Target: Endonuclease III from Escherichia coli

Target sequence: MNKAKRLEILTRLRENNPHPTTELNFSSPFELLIAVLLSAQATDVSVNKATAKLYPVANTPAAMLELGVEGVKTYIKTIGLYNSKAENIIKTCRILLEQHNGEVPEDRAALEALPGVGRKTANVVLNTAFGWPTIAVDTHIFRVCNRTQFAPGKNVEQVEEKLLKVVPAEFKVDCHHWLILHGRYTCIARKPRCGSCIIEDLCEYKEKVDI

Starting binder sequence: FLDRVERRLRRLERRVRRGGLNEDEREEAARQAYRLYVQLMANADDDDEAASRRRDRLILRLGRVYRRLYGEGLDPEDSLQELAERAEEVKERQ

Modelled complex:
């Protein structure tokens, strides 16, 4: 895919949704970090249902520690893999209090040192809480980039590297959210909605449906 | 309950491992994976810790099945996330 096509795709995504953001509900960098940890290998819908009950009673590292592992579990047991997630949340809250003055650090290495926080989670937190031009690649972005040929790669790391190279600076901050929402609601895994796709004519996918 | 889910999961794993599925057969295998995921999550309120941990292991196995169907180039974790999202959509259509 050439540079002119990429620019037009990004321009259309921006016109359609000028201020995209995560579908996770949060009111602070801490609430975002916890929501992203909970969303790993799960759905934003299941996370939002759980945090709607959790955050009114515990929305700081100190309040989470007061709940303890078993207390957190009672709020998140409807989320897949909740046992390890509760343990990681409590460990994370302890680290935030002991090493970061109870705040989420605006630092990649510090974020990645937190239990359950890898590169993708750190990229999301840095982007969504702190406005960094990071582009986390998940299953939706991986699928969209490879189908459209916008930024093809064999794995999520290669797709991220390609995206950082080909996305102009002015589009980087919002690119993650445009692409993830597109993959979630239009370019879905099975029977993609090519008939209503606003970039269908620019998409180089060979197996388009309902066009 | 979990014994029945595991037996169905083993059958599904063998079917997918053999390969050679056409698009309709892959869709049917994926629907079976969604149903098993929904069943596992419907019992997430159990207080029995051993059952809860066994359920988590079965969920992880379903993610690997989905990876073989549609997750080429993804880590197992990313494939499980997509499975969970699709299963939730099927549940919400009820």
């Amino acid at each position: 895919m050439n540079k002119a096509k990429r620019l037009e795709i990004l321009t259309r995504l921006r016109e359609n949704n000028p201020h995209p953001t995560t579908e996770l509900n949060f009111s602070s960098p801490f609430e975002l970090l916890i929501a992203v940890l909970l969303s790993a290998q799960a759905t934003d819908v299941s996370v939002n249902k759980a945090t709607a009950k959790l955050y009114p009673v515990a929305n700081t590292p100190a309040a989470m520690l007061e709940l303890g592992v078993e207390g957190v579990k009672t709020y998140i047991k409807t989320i897949g893999l909740y046992n390890s997630k509760a343990e990681n949340i409590i460990k994370t809250c302890r680290i935030l209090l002991e090493q970061h003055n109870g705040e989420v650090p605006e630092d990649r290495a510090a974020l990645e040192a937190l239990p359950g926080v890898g590169r993708k989670t750190a990229n999301v937190v840095l982007n969504t809480a702190f406005g960094w031009p990071t582009i986390a690649v998940d299953t939706h972005i991986f699928r969209v980039c490879n189908r459209t040929q916008f930024a093809p790669g064999k794995n999520v790391e290669q797709v991220e590297e390609k995206l950082l190279k080909v996305v102009p600076a002015e589009f980087k901050v919002d690119c993650h959210h445009w692409l993830i929402l597109h993959g979630r609601y239009t370019c879905i895994a099975r029977k993609p909605r090519c008939g209503s796709c606003i970039i269908e004519d620019l998409c180089e996918y060979k197996e388009k449906v309902d066009i | 309950f979990l014994d029945r889910v595991e037996r169905r999961l083993r059958r599904l794993e063998r079917r997918v491992r053999r390969g050679g599925l056409n698009e309709d057969e892959r869709e049917e295998a994926a629907r079976q994976a969604y149903r098993l995921y929904v069943q596992l999550m419907a019992n997430a309120d159990d207080d029995d810790e051993a059952a809860s941990r066994r359920r988590d292991r079965l969920i992880l196995r379903l993610g690997r099945v989905y990876r073989r169907l549609y997750g080429e180039g993804l880590d197992p974790e990313d494939s499980l996330q997509e499975l969970a999202e699709r299963a939730e959509e099927v549940k919400e259509r009820q």

All structures and outcomes described here are computed predictions, plausible but untested by experiment.

## Candidate 1

Could D48->P and L74->T give the binder a tighter hold on the target?

Prediction: Yes, a slightly tighter hold. In a binder loop, T74 rests against the target's T139 and F142 just as leucine does, so a smaller, more polar side chain seems sufficient. Binder position 48, in another loop, makes no lasting contact with either side chain. Proline may stiffen that loop, but the contacts do not show which mutation helps. Both enter the running best.

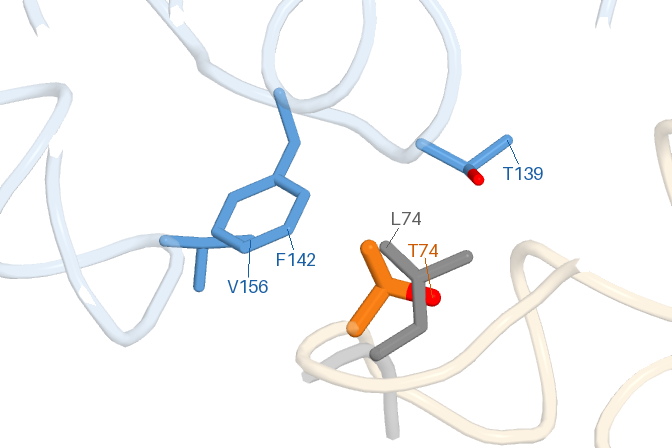
L74->T beside target T139, F142 and V156, with the old side chain gray, the new one orange and target residues blue. Here and below, any dashes link polar atoms that lie close in one sampled model; only those that persist from model to model count as bonds in the text.

## Candidate 2

In the computational model, do R31->D and R86->E tighten or loosen the complex?

Prediction: Neither; the modelled complex is about as tight as before. The binder's R31, on helix 2, sits near the similarly charged target R190, and both new acids form salt bridges with that arginine. However, binder position 86, on helix 4, gives up a hydrogen bond to the backbone of target R184. The gains and losses may cancel, and neither mutation is kept.

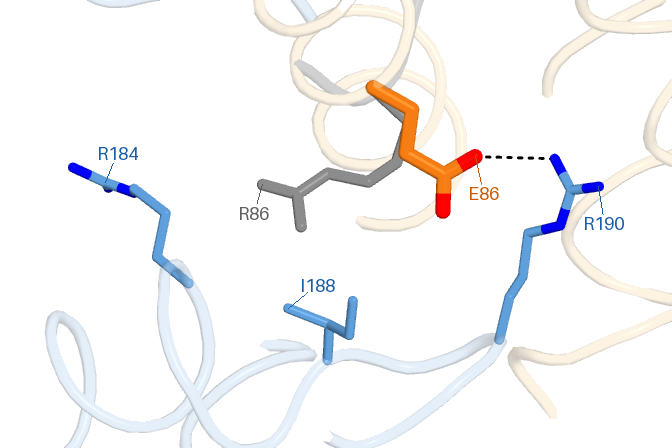
R86->E with target R184, I188 and R190.

## Candidate 3

Compare the variant carrying D56->I and R86->Q with the running best: which binds more tightly?

Prediction: The running best, by a wide margin. On binder helix 3, D56 hydrogen-bonds to target N83 and the backbone of target L81, which an isoleucine side chain cannot do. The binder's R86 bond to target R184 is also at stake. The variant cannot be placed reliably on the target, so blaming either change is tentative. Both are discarded.

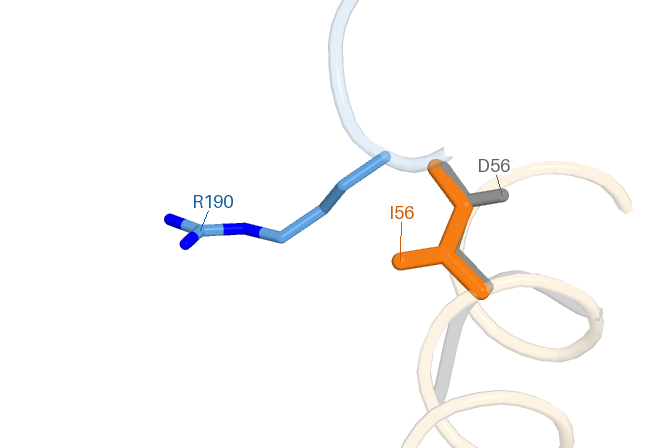
D56->I with target R190, the old binder laid onto the new pose.

## Candidate 4

Are E49->D and Q81->K likely to harm binding?

Prediction: No, they are likely beneficial. On binder helix 4, K81 keeps glutamine's contact with target Q41 and its hydrogen bond to the target's S39 backbone. It adds a bond to the target's A42 backbone and a salt bridge with target D44, a good match for a positively charged tip.

On binder helix 3, the shorter D49 stays near the acidic target E70 and, in this structure, lacks the salt bridge to target K73. Lysine therefore looks the likelier contributor, though it is not tested alone. Both mutations are carried forward.

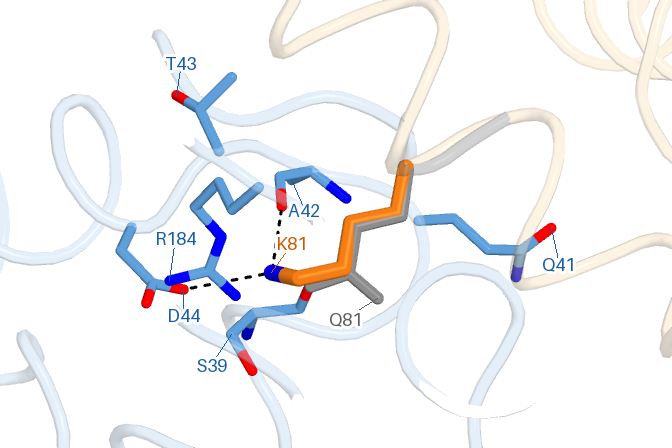
Q81->K with target S39, Q41, A42 and D44.

## Candidate 5

Would D45->E and S79->A make the binder better?

Prediction: Probably, yes. On binder helix 2, D45 only grazes target K77 and T78, whereas the longer E45 settles against T78. On helix 4, the binder's S79 has no stable contact, while A79 brushes target T139. Extra reach and alanine's preference for helices could both contribute. The pair joins the running best.

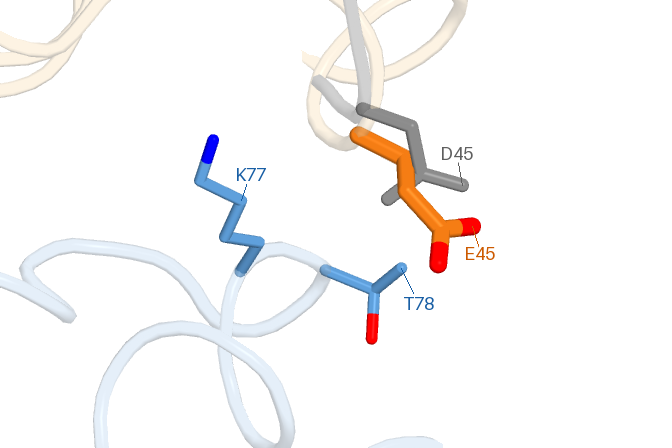
D45->E with target K77 and T78.

## Candidate 6

Could Y70->F and D75->A strengthen the binder's hold?

Prediction: No, the hold is looser. On binder helix 3, F70 lies against target A189 and R190 as tyrosine does. In the following binder loop, A75 loses aspartate's salt bridge with target K120. That missing charge pair is the more visible explanation, although the tyrosine hydroxyl may matter too. The running best stands.

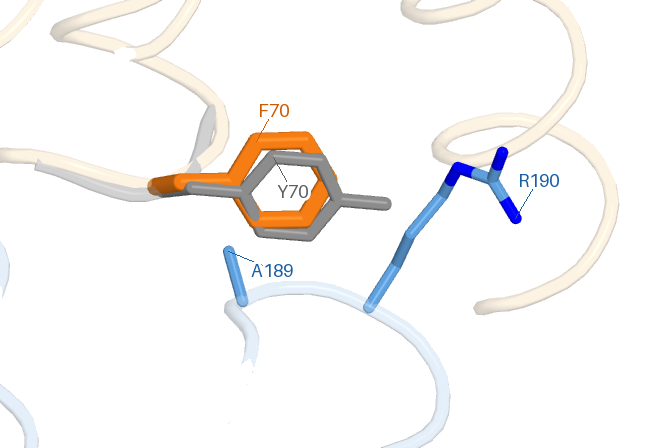
Y70->F with target A189 and R190.

## Candidate 7

In the model, do M41->Q and K81->I tighten or loosen the complex?

Prediction: They loosen it greatly. The binder's I81 still meets target Q41, but its hydrocarbon side chain cannot pair with target D44 or hydrogen-bond to the nearby backbone. On binder helix 2, Q41 trades methionine's contact with target G80 for a bond to the backbone of target T78. Losing lysine's polar network plausibly outweighs that new bond. Neither mutation is retained.

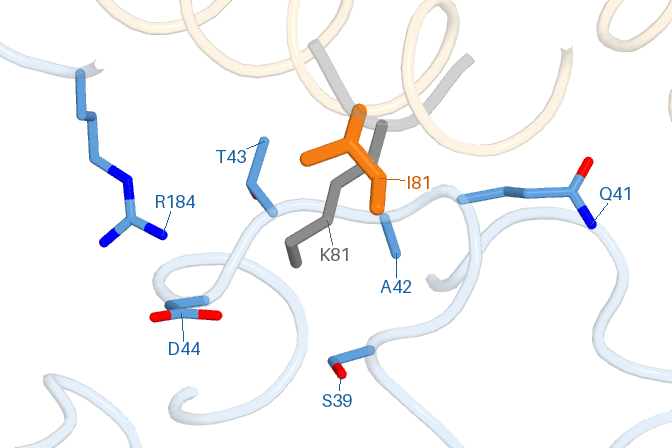
K81->I with target S39, Q41, A42 and D44.

## Candidate 8

Which binds the target more tightly, the variant with K81->Y and E82->Y or the running best?

Prediction: The running best, by far. Both tyrosines find partners from binder helix 4: Y81 hydrogen-bonds to target H140, and Y82 to target T139 and R143. Yet the salt bridges with target D44 and R143 disappear, suggesting that neutral rings are poor substitutes for these matched charges. The variant is set aside.

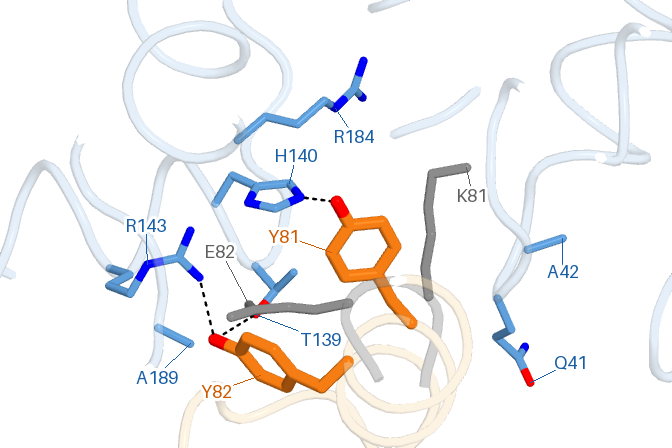
K81->Y and E82->Y with target Q41, T139, H140, R143 and A189.

## Candidate 9

Are L80->H and E82->W likely to be harmful to binding?

Prediction: Yes, likely very harmful. On binder helix 4, L80 leans on target Q41, while E82 engages target T139, H140 and R143. Histidine is more polar than leucine, and tryptophan replaces a negative charge with bulk. Either could spoil the fit, but the model finds no dependable arrangement from which to read new contacts. Both mutations are dropped.

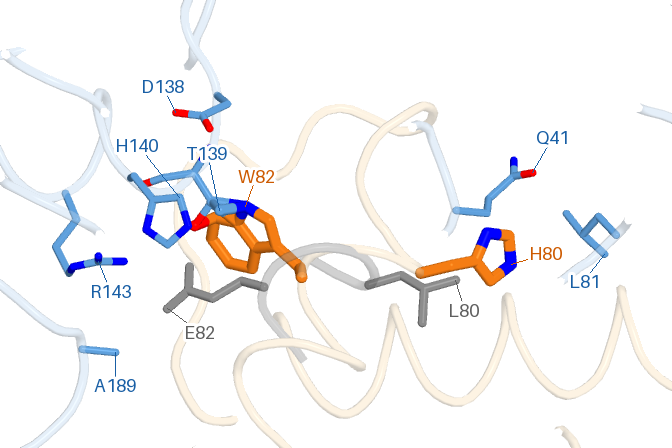
E82->W and L80->H with target Q41, T139, H140 and R143.

## Candidate 10

Would E45->Y and A84->L improve the binder?

Prediction: Probably not; it looks much worse. The binder's Y45 loses glutamate's contact with target T78 and finds no steady replacement. On binder helix 4, A84 fits against target A42, whereas the larger L84 only skims target Q41, A42 and T43. Leucine may be too big to sit closely here, though the two effects cannot be separated. Neither mutation is kept.

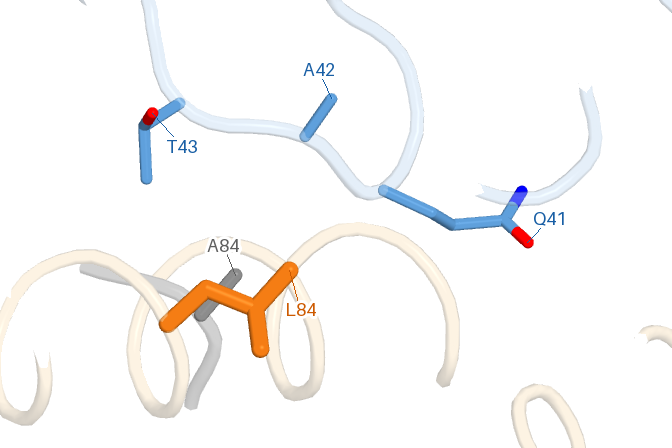
A84->L with target Q41, A42 and T43.

## Candidate 11

Could E27->Q and K81->Y give the binder a firmer grip?

Prediction: No, a far weaker one. On binder helix 2, E27 forms a salt bridge with target R190, which the neutral Q27 hardly reaches. The binder's Y81 contacts target A42 and hydrogen-bonds to target R184, but gives up lysine's backbone bonds and its pairing with target D44. Removing two charge pairs is again a plausible cause. The running best is unchanged.

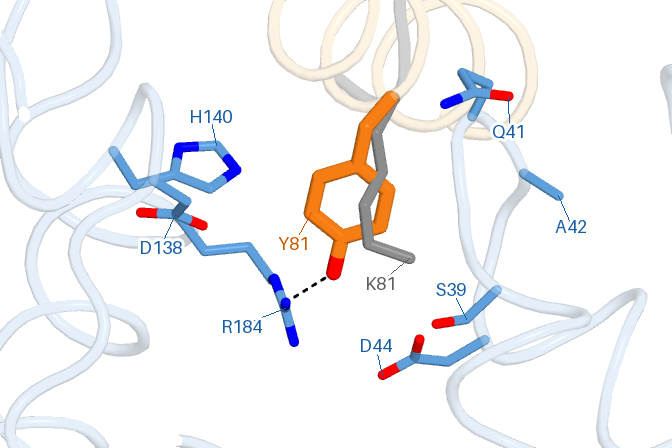
K81->Y with target S39, A42, D44 and R184.

## Candidate 12

Do L60->Y and G73->M tighten or loosen the modelled complex?

Prediction: They loosen it substantially. On binder helix 3, Y60 preserves leucine's contact with target L81 and adds a hydrogen bond to target Q41. In the binder's loop, however, G73 makes a backbone-to-backbone hydrogen bond with target V156, while M73 merely brushes target F142. Glycine may allow a loop shape or close approach that a side chain hinders. The pair is discarded.

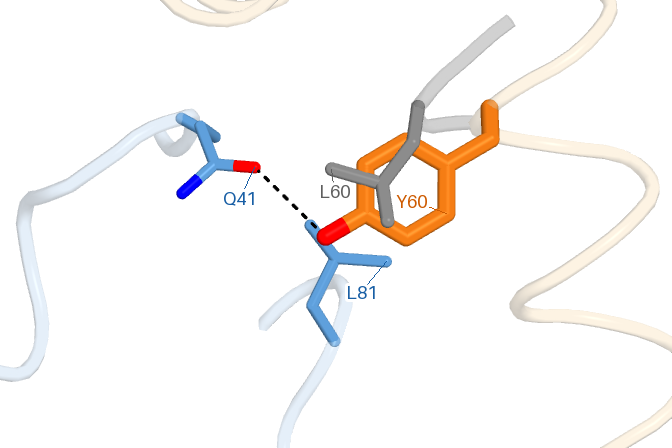
L60->Y with target Q41 and L81.

## Candidate 13

Compare the variant carrying T74->V and D75->S with the running best: which binds more tightly?

Prediction: The running best does. Valine resembles threonine in shape, and the binder's V74 keeps the contacts with target T139, F142 and V156. Its neighbor S75 loses the salt bridge to target K120. The parallel with candidate 6 points toward aspartate at binder position 75, although neither candidate isolates it. These mutations go no further.

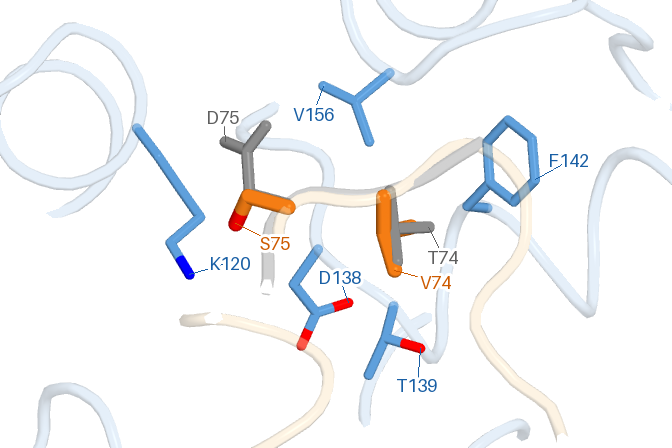
T74->V and D75->S with target K120, T139, F142 and V156.

## Candidate 14

Is binding likely to suffer from E45->Q and G73->V?

Prediction: Yes, probably severely. The binder's Q45 still lies against target T78, but its V73 loses the backbone bond to target V156 and only grazes target T139. As with methionine in candidate 12, replacing glycine may distort the loop. The lost charge at binder position 45 could also contribute. Neither mutation is adopted.

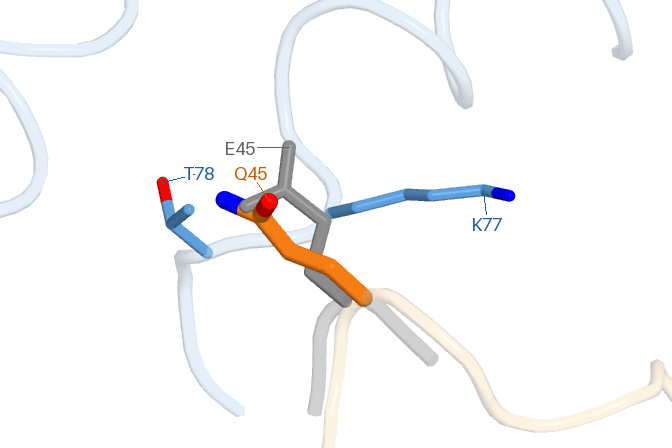
E45->Q with target K77 and T78.

## Candidate 15

Would D75->E and R86->E make for a better binder?

Prediction: Probably not; it looks worse. The binder's E75 keeps the negative charge but loses the bridge to target K120, lightly touching target V156 instead. The binder's E86 gives up the backbone bond to target R184 and makes only glancing contact with target I188 and R190. Since R86->E is tolerated in the different setting of candidate 2, side-chain length at position 75 is a reasonable suspect. The running best stays.

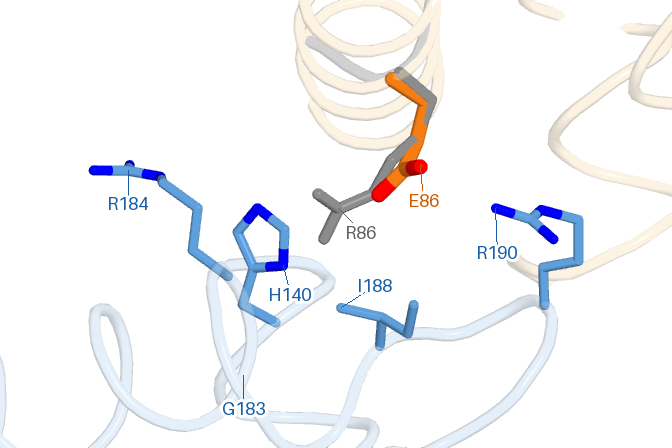
R86->E with target R184, I188 and R190.

## Candidate 16

Could D56->Y and K81->S tighten the binder's hold?

Prediction: No, the hold is much looser. The binder's Y56 stays against target L81 but no longer hydrogen-bonds to its backbone. The short, neutral S81 on the binder bonds to the backbone of target Q41, in place of lysine's links to target S39, A42 and D44. Both positions lose polar anchors, so either could account for the decline. Both mutations are rejected.

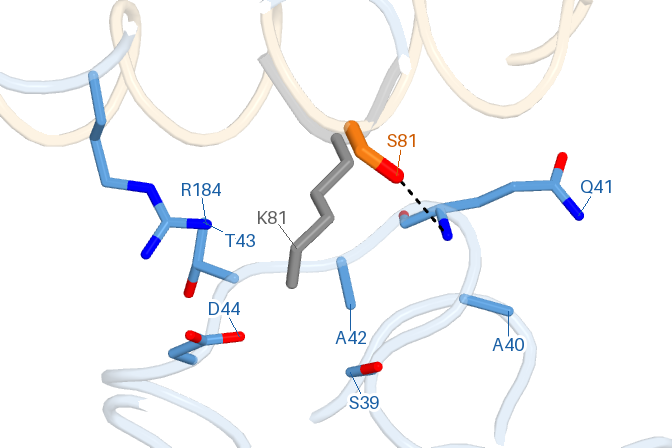
K81->S with target S39, Q41, A42 and D44.

## Candidate 17

In the computational model, do G73->E and E85->D tighten or loosen the complex?

Prediction: They loosen it greatly. The binder's E73 meets target F142 but lacks glycine's backbone bond to target V156. On binder helix 4, E85 hydrogen-bonds to target H140 and pairs with target R184, while D85 does neither, apparently falling short despite its identical charge. Loop shape and reach may both be involved. Neither mutation is carried forward.

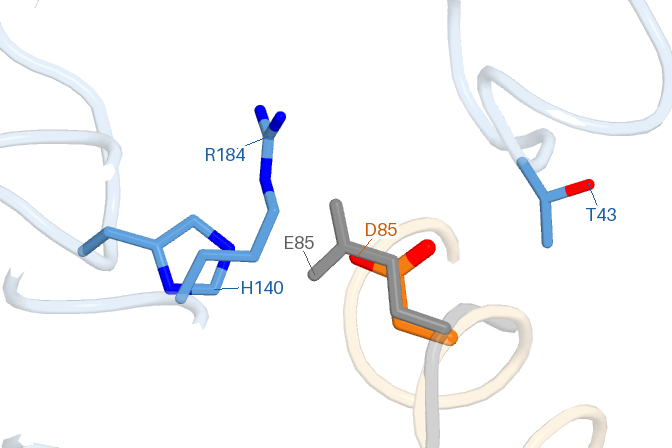
E85->D with target T43, H140 and R184.

## What the target wants from a binder

The best design overall is candidate 5, which carries D48->P, L74->T, E49->D, Q81->K, D45->E and S79->A. It is predicted to be far better than the start, with a confidently modelled interface.

Final binder sequence: FLDRVERRLRRLERRVRRGGLNEDEREEAARQAYRLYVQLMANAEDDPDAASRRRDRLILRLGRVYRRLYGEGTDPEDALKELAERAEEVKERQ

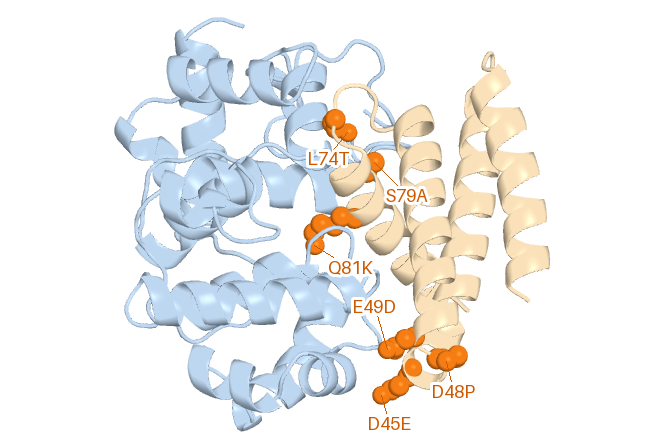
The final complex, with the target pale blue, the binder pale orange and side chains that differ from the start as orange spheres.

Because mutations come in pairs, preferences at single positions are inferences. On binder helix 4, the predictions favor long, charged side chains: K81 for target D44 and its neighboring backbone, E82 for target T139 and R143, and E85 for target H140 and R184. Alongside them, the binder's L80 and small A84 fit against target Q41 and A42.

In the preceding binder loop, they favor G73 for the backbone bond to target V156, a compact T74 against target T139 and F142, and D75 opposite target K120. On binder helices 2 and 3, E27 pairs with target R190, E45 reaches target T78, and D56 and L60 hold target L81.

The predictions argue against neutral replacements at binder positions 81 and 82, side chains at 73, bulky residues at 56 or 84, and changes in acid length at 75 or 85. They favor complementary charges with the reach to meet their partners, and small residues where the two proteins come close.